The binder covers a surface of a bacterial (2Fe-2S)-binding protein where short strands, bearing exposed hydrophobic side chains, are bordered by loops with polar and positively charged groups.

The target sequence is: MFVAEKKLIHVTSTSDIPNTGFSFEVKNRKIALYMIKDKVYALDDRCTHMRIQMTKGFRNGDIIGCPVHGALFDIATGKVLQAPAYRDIPTFDVIVKNGEVYFDTDQIVDAPELKF

The starting design, a 93-residue minibinder, is: SIVNYLRNFPKQLDRFKGMDLAQFFRDQIKNLREIIDDLRNGRKSEFDDDDVEYSREEIREAIREARKKAKEYDDYPEARETRRVLRELLDLQ

In silico complex, binder last:
Amino acid sequence: MFVAEKKLIHVTSTSDIPNTGFSFEVKNRKIALYMIKDKVYALDDRCTHMRIQMTKGFRNGDIIGCPVHGALFDIATGKVLQAPAYRDIPTFDVIVKNGEVYFDTDQIVDAPELKF
Amino acid sequence: SIVNYLRNFPKQLDRFKGMDLAQFFRDQIKNLREIIDDLRNGRKSEFDDDDVEYSREEIREAIREARKKAKEYDDYPEARETRRVLRELLDLQ
């Protein structure tokens, strides 16, 4: 139990994660949760253009695609599958206990406000 | 934009072989119903970024093309439902 870690937040239940991902926000950063079988993966929810949510995109198995330009990424690793023109999507760790997903907000360092 | 999303729809169906088509169409139904709900309630769609404005005719054509592509999969109830939801969206335009 992370009693001393006041930065750990409860996000959602694993049963509430849609096929196309569950989006939540920490420190002005959108993060997407995906399920592959019984495992939860966390990725940055913004496409390479930083404006469009990946959770509004397409999914085929372990692969997700940007809804606007169709870039493909591996859910488990964040790796771009149509390199080298694109960058990998950042990944994050999650803690799953009794079907509930927790996120350590210390993974999100202070960042300048993003402008598009 | 909504238009870019709708134009991407046919590309995904051609791009992947062995895709779970029922699930794919269920995912699109969810997105399309959110778009429709936002439009009916005067809310900004999460698909409407600060992209280029599209004419009414461009939006309608994108919907028709998506419906035409989904028709190729009419043996799936989810594809038939997707076409019906796309018709609802078309009627709002």

Nothing here is measured in a lab: the structures are modelled, and each effect is judged from a computed assessment of the interface.

At the outset, binder Y5, N8, Q12, F24 and Q28, from the first and second helices, surround target F58. Binder R15 and F16 meet target L72, while E34, E46 and F47 gather around target K56. Each new design is made from the best so far, the incumbent, and compared with it.

The first design combines Q12F, R15K and E65Q, and it ranks far higher than the start. In the binder's first helix, Q12 touches only target F58, whereas F12 also reaches R59, N60 and L72. K15 stays against target L72 and Q82 but lacks the arginine's hydrogen bonds to Q82 and the G70 backbone. Position 65, in the third helix, makes no lasting contact either way. A phenyl ring bridging hydrophobic side chains is a plausible source of the gain, though the mutations are not separated here. All three pass into the new incumbent.

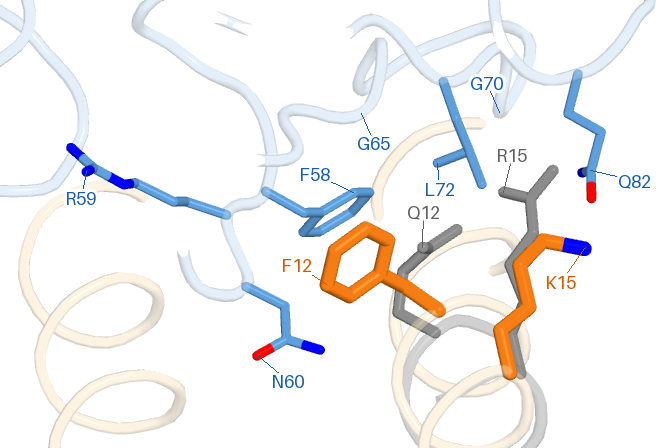
Q12F and R15K near target F58, N60, L72 and Q82, with old side chains in gray, new ones in orange and target residues in blue. Throughout, dashed lines are the polar contacts of just the one model drawn; the text follows the consensus of the predictions, so the two can differ.

F24W, in the second helix, is expected to hurt. Tryptophan still rests on target F58, but binder F9 loses its contact with that ring and F12 loses target L72. The larger side chain may crowd its neighbors, and F24 stays.

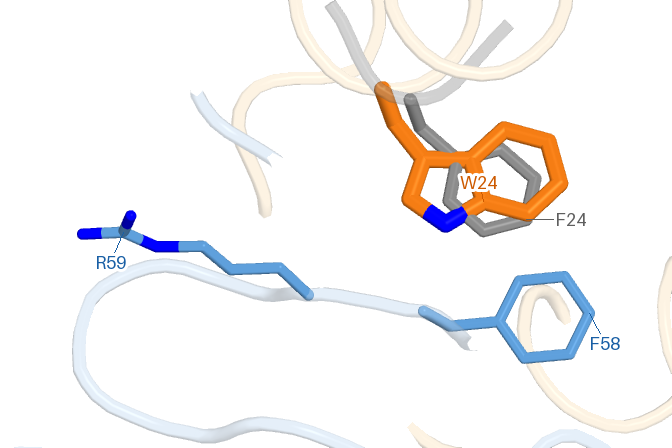
F24W beside target F58 and R59.

With Q23R, also in the second helix, the design ranks lower. Both glutamine and arginine lie against target N19, so the contacts do not explain the drop. The incumbent keeps Q23.

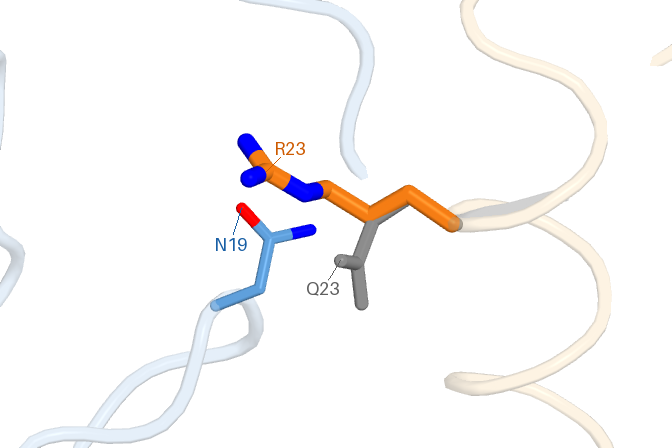
Q23R beside target N19.

Together, F12E, K15Y and D27W are predicted to destabilize the complex greatly, and the binder can no longer be placed reliably. The mutations put a charge where F12 meets target F58 and L72, a ring where K15 meets L72 and Q82, and a bulky indole where D27 hydrogen-bonds to N19. Any of these could be costly, and none is kept.

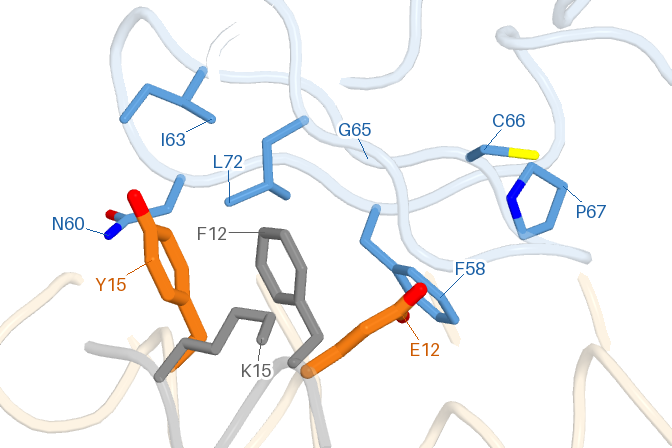
F12E and K15Y, laid onto the incumbent's pose, near target F58, N60, P67 and L72.

K30F, E34R and E46D leave the ranking essentially unchanged. In the second helix, F30 settles against target P18, while R34 replaces a salt bridge to target K56 with a nearby like charge. In the adjoining loop, D46 preserves the other salt bridge to that lysine. Gains and losses may cancel, or these contacts may matter little. The incumbent stands.

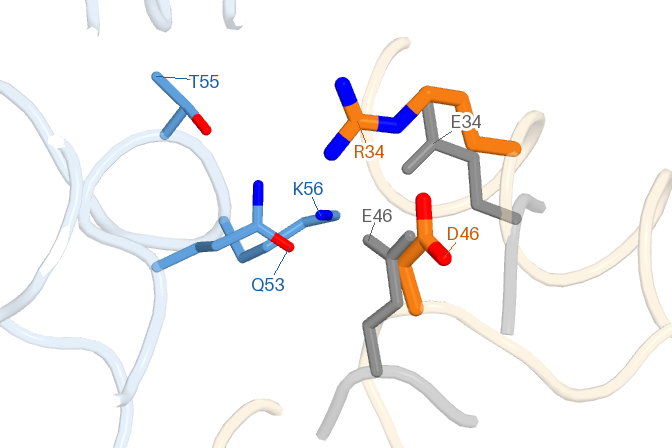
E46D and E34R near target Q53, T55 and K56.

The mutation F16M, in the loop after the first helix, ranks lower. Phenylalanine spans target N60, I63 and L72, but methionine misses I63, and the salt bridge from binder E46 to target K56 also disappears. A broad, rigid ring probably covers this patch better than a flexible chain, so F16 remains.

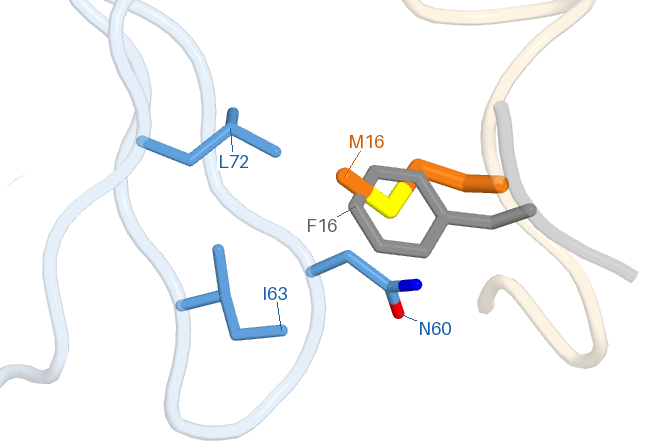
F16M against target N60, I63 and L72.

A design carrying Y5V, Q28F and E46L is expected to hurt considerably. The short V5 leaves target F58 and only grazes P67 and V68. F28 maintains contact with F58, while L46 gives up the salt bridge and hardly reaches target K56. Binder N8 and F9 lose F58 too, which suggests a disturbed fit around that ring. The set is discarded.

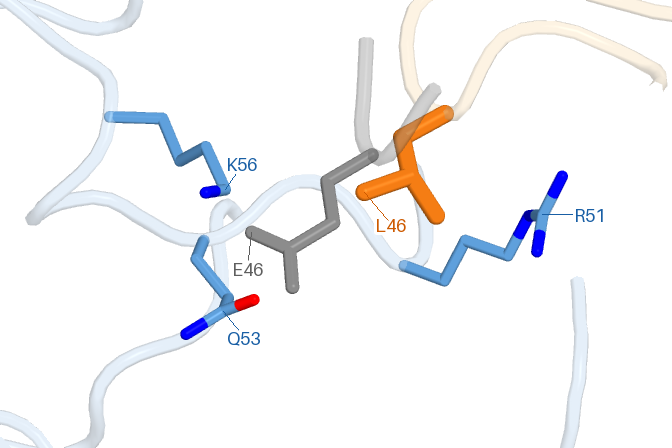
E46L near target R51, Q53 and K56.

Pairing L39I with E46V is predicted to stabilize the complex. Position 39, in the second helix, has no persistent target contact before or after. V46 lies against target K56 without a salt bridge, a reminder that lysine offers a hydrocarbon stem as well as a charge. New hydrogen bonds join binder K15 to target Q82 and binder N31 to the target G57 backbone. Either mutation could be responsible, and both enter the incumbent.

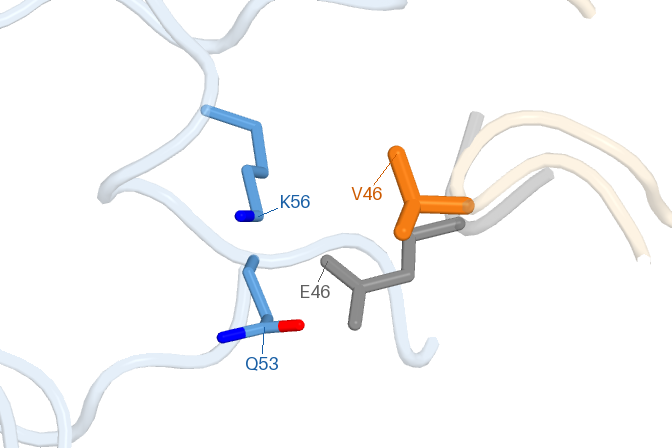
E46V beside target Q53 and K56.

F12Y adds just a hydroxyl, yet it ranks far lower. Tyrosine retains target F58 and L72 but exchanges R59 and N60 for G65. Nearby, binder K15 stops packing against target L72 and Q82, and binder F16 loses target I63. A buried hydroxyl needs both room and a hydrogen-bond partner, and this site seems to accommodate it poorly. F12 is retained.

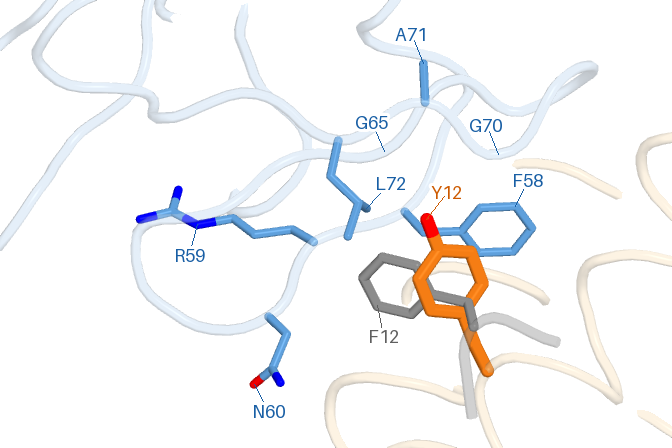
F12Y among target F58, N60, G65 and L72.

P10V is expected to help. Neither residue makes a lasting target contact. Elsewhere, binder Y5 gains target P67, while D27 stops packing on target N19 and N31 loses its bond to target G57. Proline lacks the amide hydrogen that helical bonding uses, so replacing it may steady the first helix, which carries N8, F9 and F12. V10 joins the incumbent.

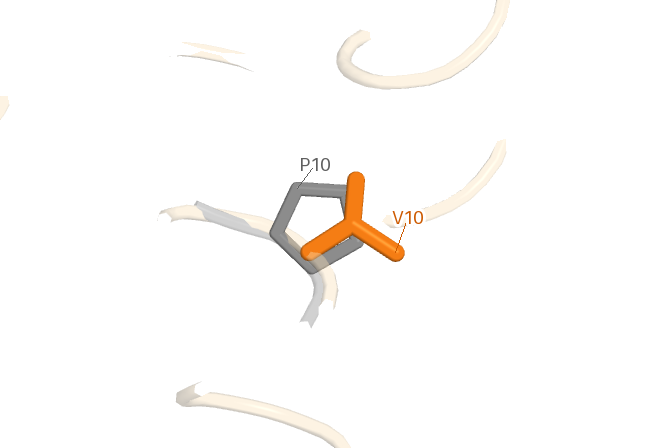
P10V, with no target residue close enough to be drawn.

The combination of F9Y, N31Q and D49N ranks about level. Y9 still meets target F58. Q31 stays against target K56 but loses the hydrogen bond to its backbone, and the loop residue N49 lets go of target R51 and I52. Those lost contacts appear dispensable in this combination, but with no gain the incumbent is unchanged.

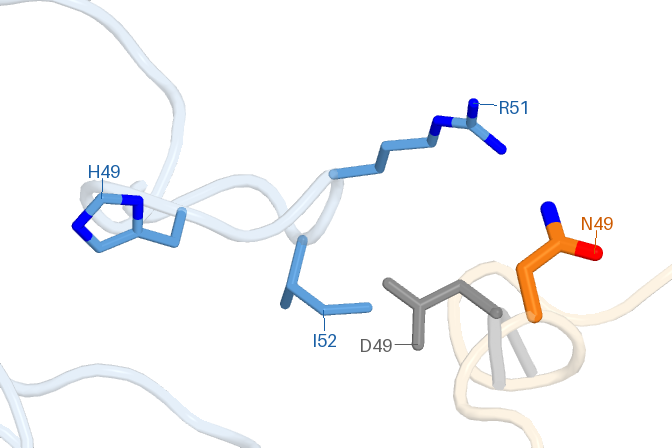
D49N near target H49, R51 and I52.

Y5F, F24L and N31D together rank much lower, with no dependable binding pose. The incumbent uses Y5 and F24 against target F58, and N31 bonds to the target K56 backbone. Aspartate cannot donate a hydrogen bond as asparagine can, and leucine offers less surface than phenylalanine, but the blame cannot be divided. All are dropped.

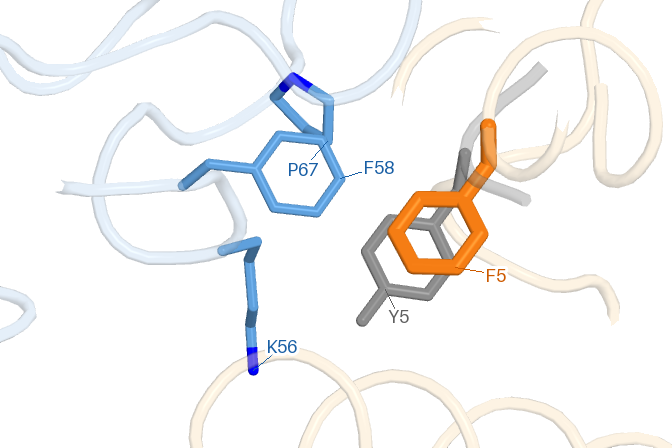
Y5F near target K56, F58 and P67.

For K15E, Q23K and N31S, the prediction is strong destabilization, and the binder's position becomes uncertain. The mutations reverse the charge beside target L72 and Q82, add a charge beside N19, and shorten the side chain that reaches the K56 backbone. Disrupting several polar edges at once may be too much, and the incumbent holds.

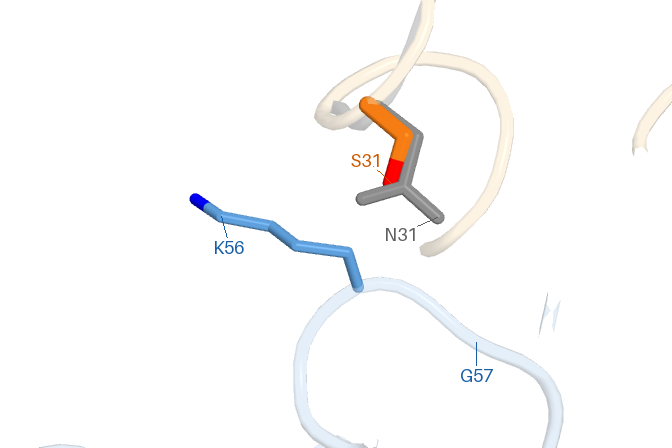
N31S, laid onto the incumbent's pose, near target K56 and G57.

N8V, D27S and V46I are expected to hurt badly. V8 touches target F58, P67, V68 and G70, but cannot reproduce the asparagine's hydrogen bonds to the P67 and V68 backbone. S27 loses the hydrogen bond to target N19, although binder Q23 gains one, and I46 meets target K56 as valine does. The extra packing may be a poor trade for well-placed polar bonds. None carries forward.

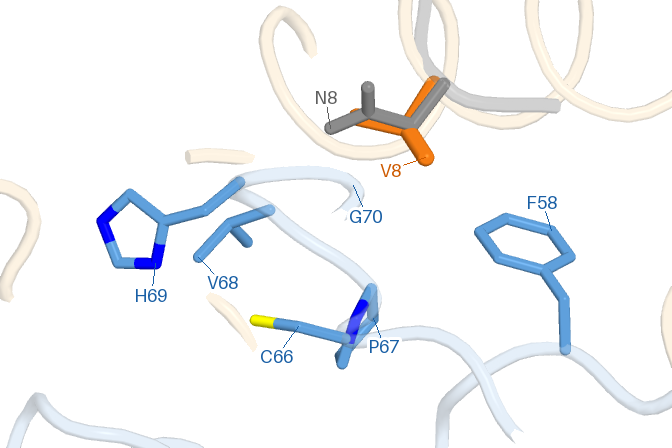
N8V against target F58, P67, V68 and G70.

Combining F16A with Q28F sends the design far lower in the ranking. Alanine abandons target I63 and L72 and only brushes N60, and binder K15 loses its packing on target L72 and Q82. F28 meets target F58, as glutamine does. Uncovering the hydrophobic patch is a likely cost, though Q28F appears in both this and another much poorer design and may contribute. Neither is adopted.

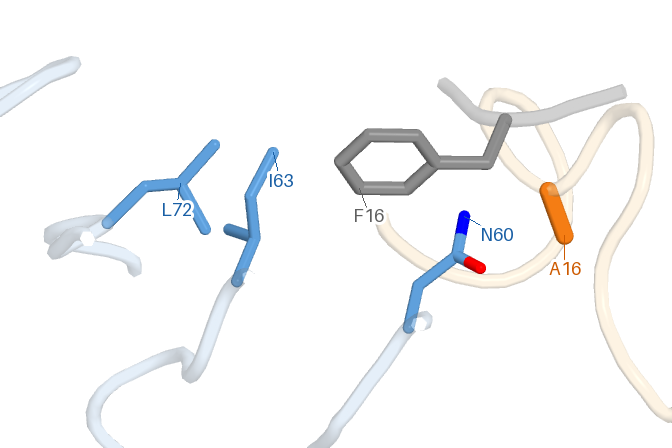
F16A near target N60, I63 and L72.

Y5F, F16M and K30R are predicted to destabilize the complex. F5 keeps target F58 but loses P67, while R30 makes firmer contact with target P18. This time M16 reaches target N60 and I63 but misses L72, again suggesting that methionine cannot cover the whole patch. The incumbent stays.

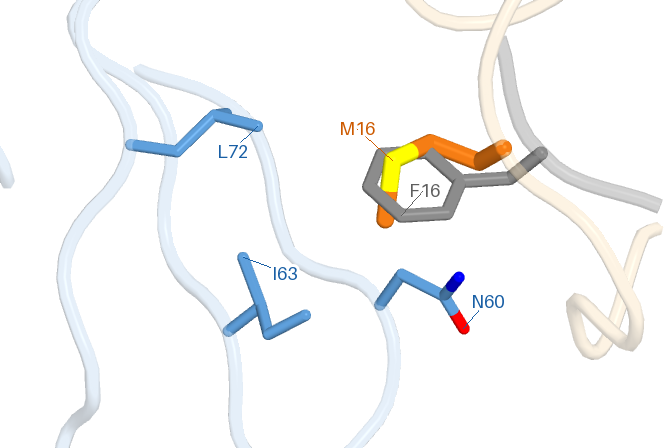
F16M beside target N60, I63 and L72.

A design with S1Q, N4Q and F24Y ranks lower. At the binder's N-terminus, Q1 still only skims target V68 and Q4 still rests on it. Y24 keeps target F58, but binder F12 shifts away from target R59 and N60 toward G70. As with tryptophan, a larger residue at 24 may displace F12, although F24Y is not tested alone. The mutations are set aside.

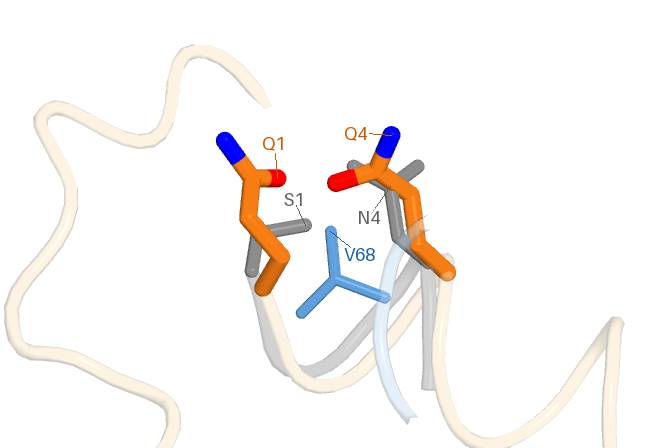
N4Q and S1Q near target V68.

On its own, F12M is expected to hurt. Methionine holds target F58 and L72 and adds G70, but loses R59 and N60, while binder K15 stops packing on target Q82. Tyrosine gives up the same strand contacts, so the shape of phenylalanine seems to matter along with its hydrophobicity. F12 stays.

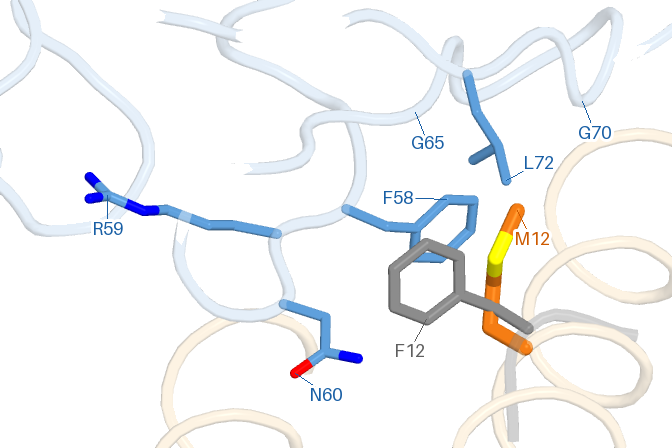
F12M among target F58, R59, N60, G70 and L72.

With Y5H and F47R, the design ranks lower. H5 keeps target F58 but not P67. In the binder loop, F47 covers target K56, P67 and V68, whereas R47 touches only the similarly charged K56. Both mutations withdraw an aromatic contact from P67, which may explain the decline, and neither is kept.

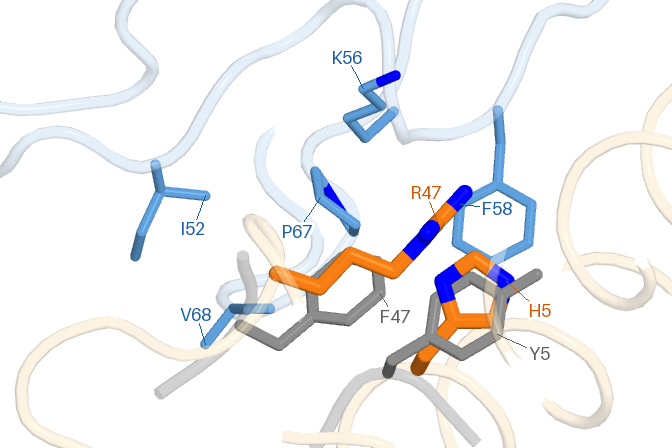
F47R and Y5H near target K56, F58, P67 and V68.

The best design overall carries P10V, Q12F, R15K, L39I, E46V and E65Q. It ranks far higher than the start, and its predicted interface is confident.

Its sequence is: SIVNYLRNFVKFLDKFKGMDLAQFFRDQIKNLREIIDDIRNGRKSVFDDDDVEYSREEIREAIRQARKKAKEYDDYPEARETRRVLRELLDLQ

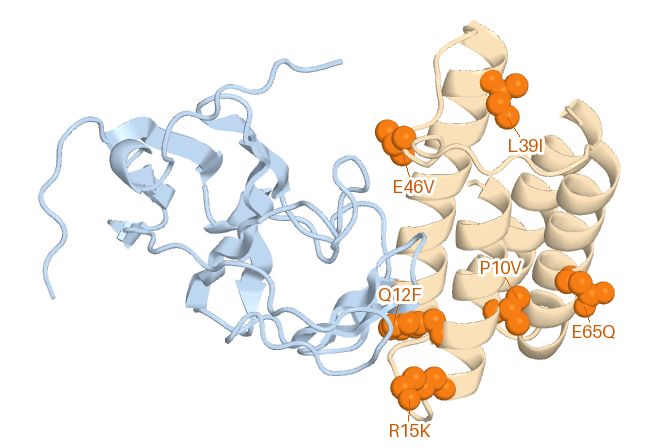
The whole final complex, with the target in pale blue, the binder in pale orange and side chains that differ from the start as orange spheres.

For this target, the predictions favor an aromatic cluster over F58 and the neighboring strands. The clearest preferences are for phenylalanine at binder position 12, spanning target F58, R59, N60 and L72; at 16, covering N60, I63 and L72; and at 24, against F58. Tyrosine or methionine at 12, methionine at 16 and tryptophan at 24 each rank lower on their own and are best avoided, as is arginine at 23.

The evidence around this cluster comes from combined mutations and is less certain. It favors aromatic Y5 and F47 over target P67, an asparagine at 8 to bond with the P67 and V68 backbone, and polar K15 and D27 facing target Q82 and N19. Beside target K56, a compact valine at 46 can serve without a salt bridge. Away from the contact surface, the predictions prefer valine to proline at 10, probably because it supports the helix that presents so much of the interface.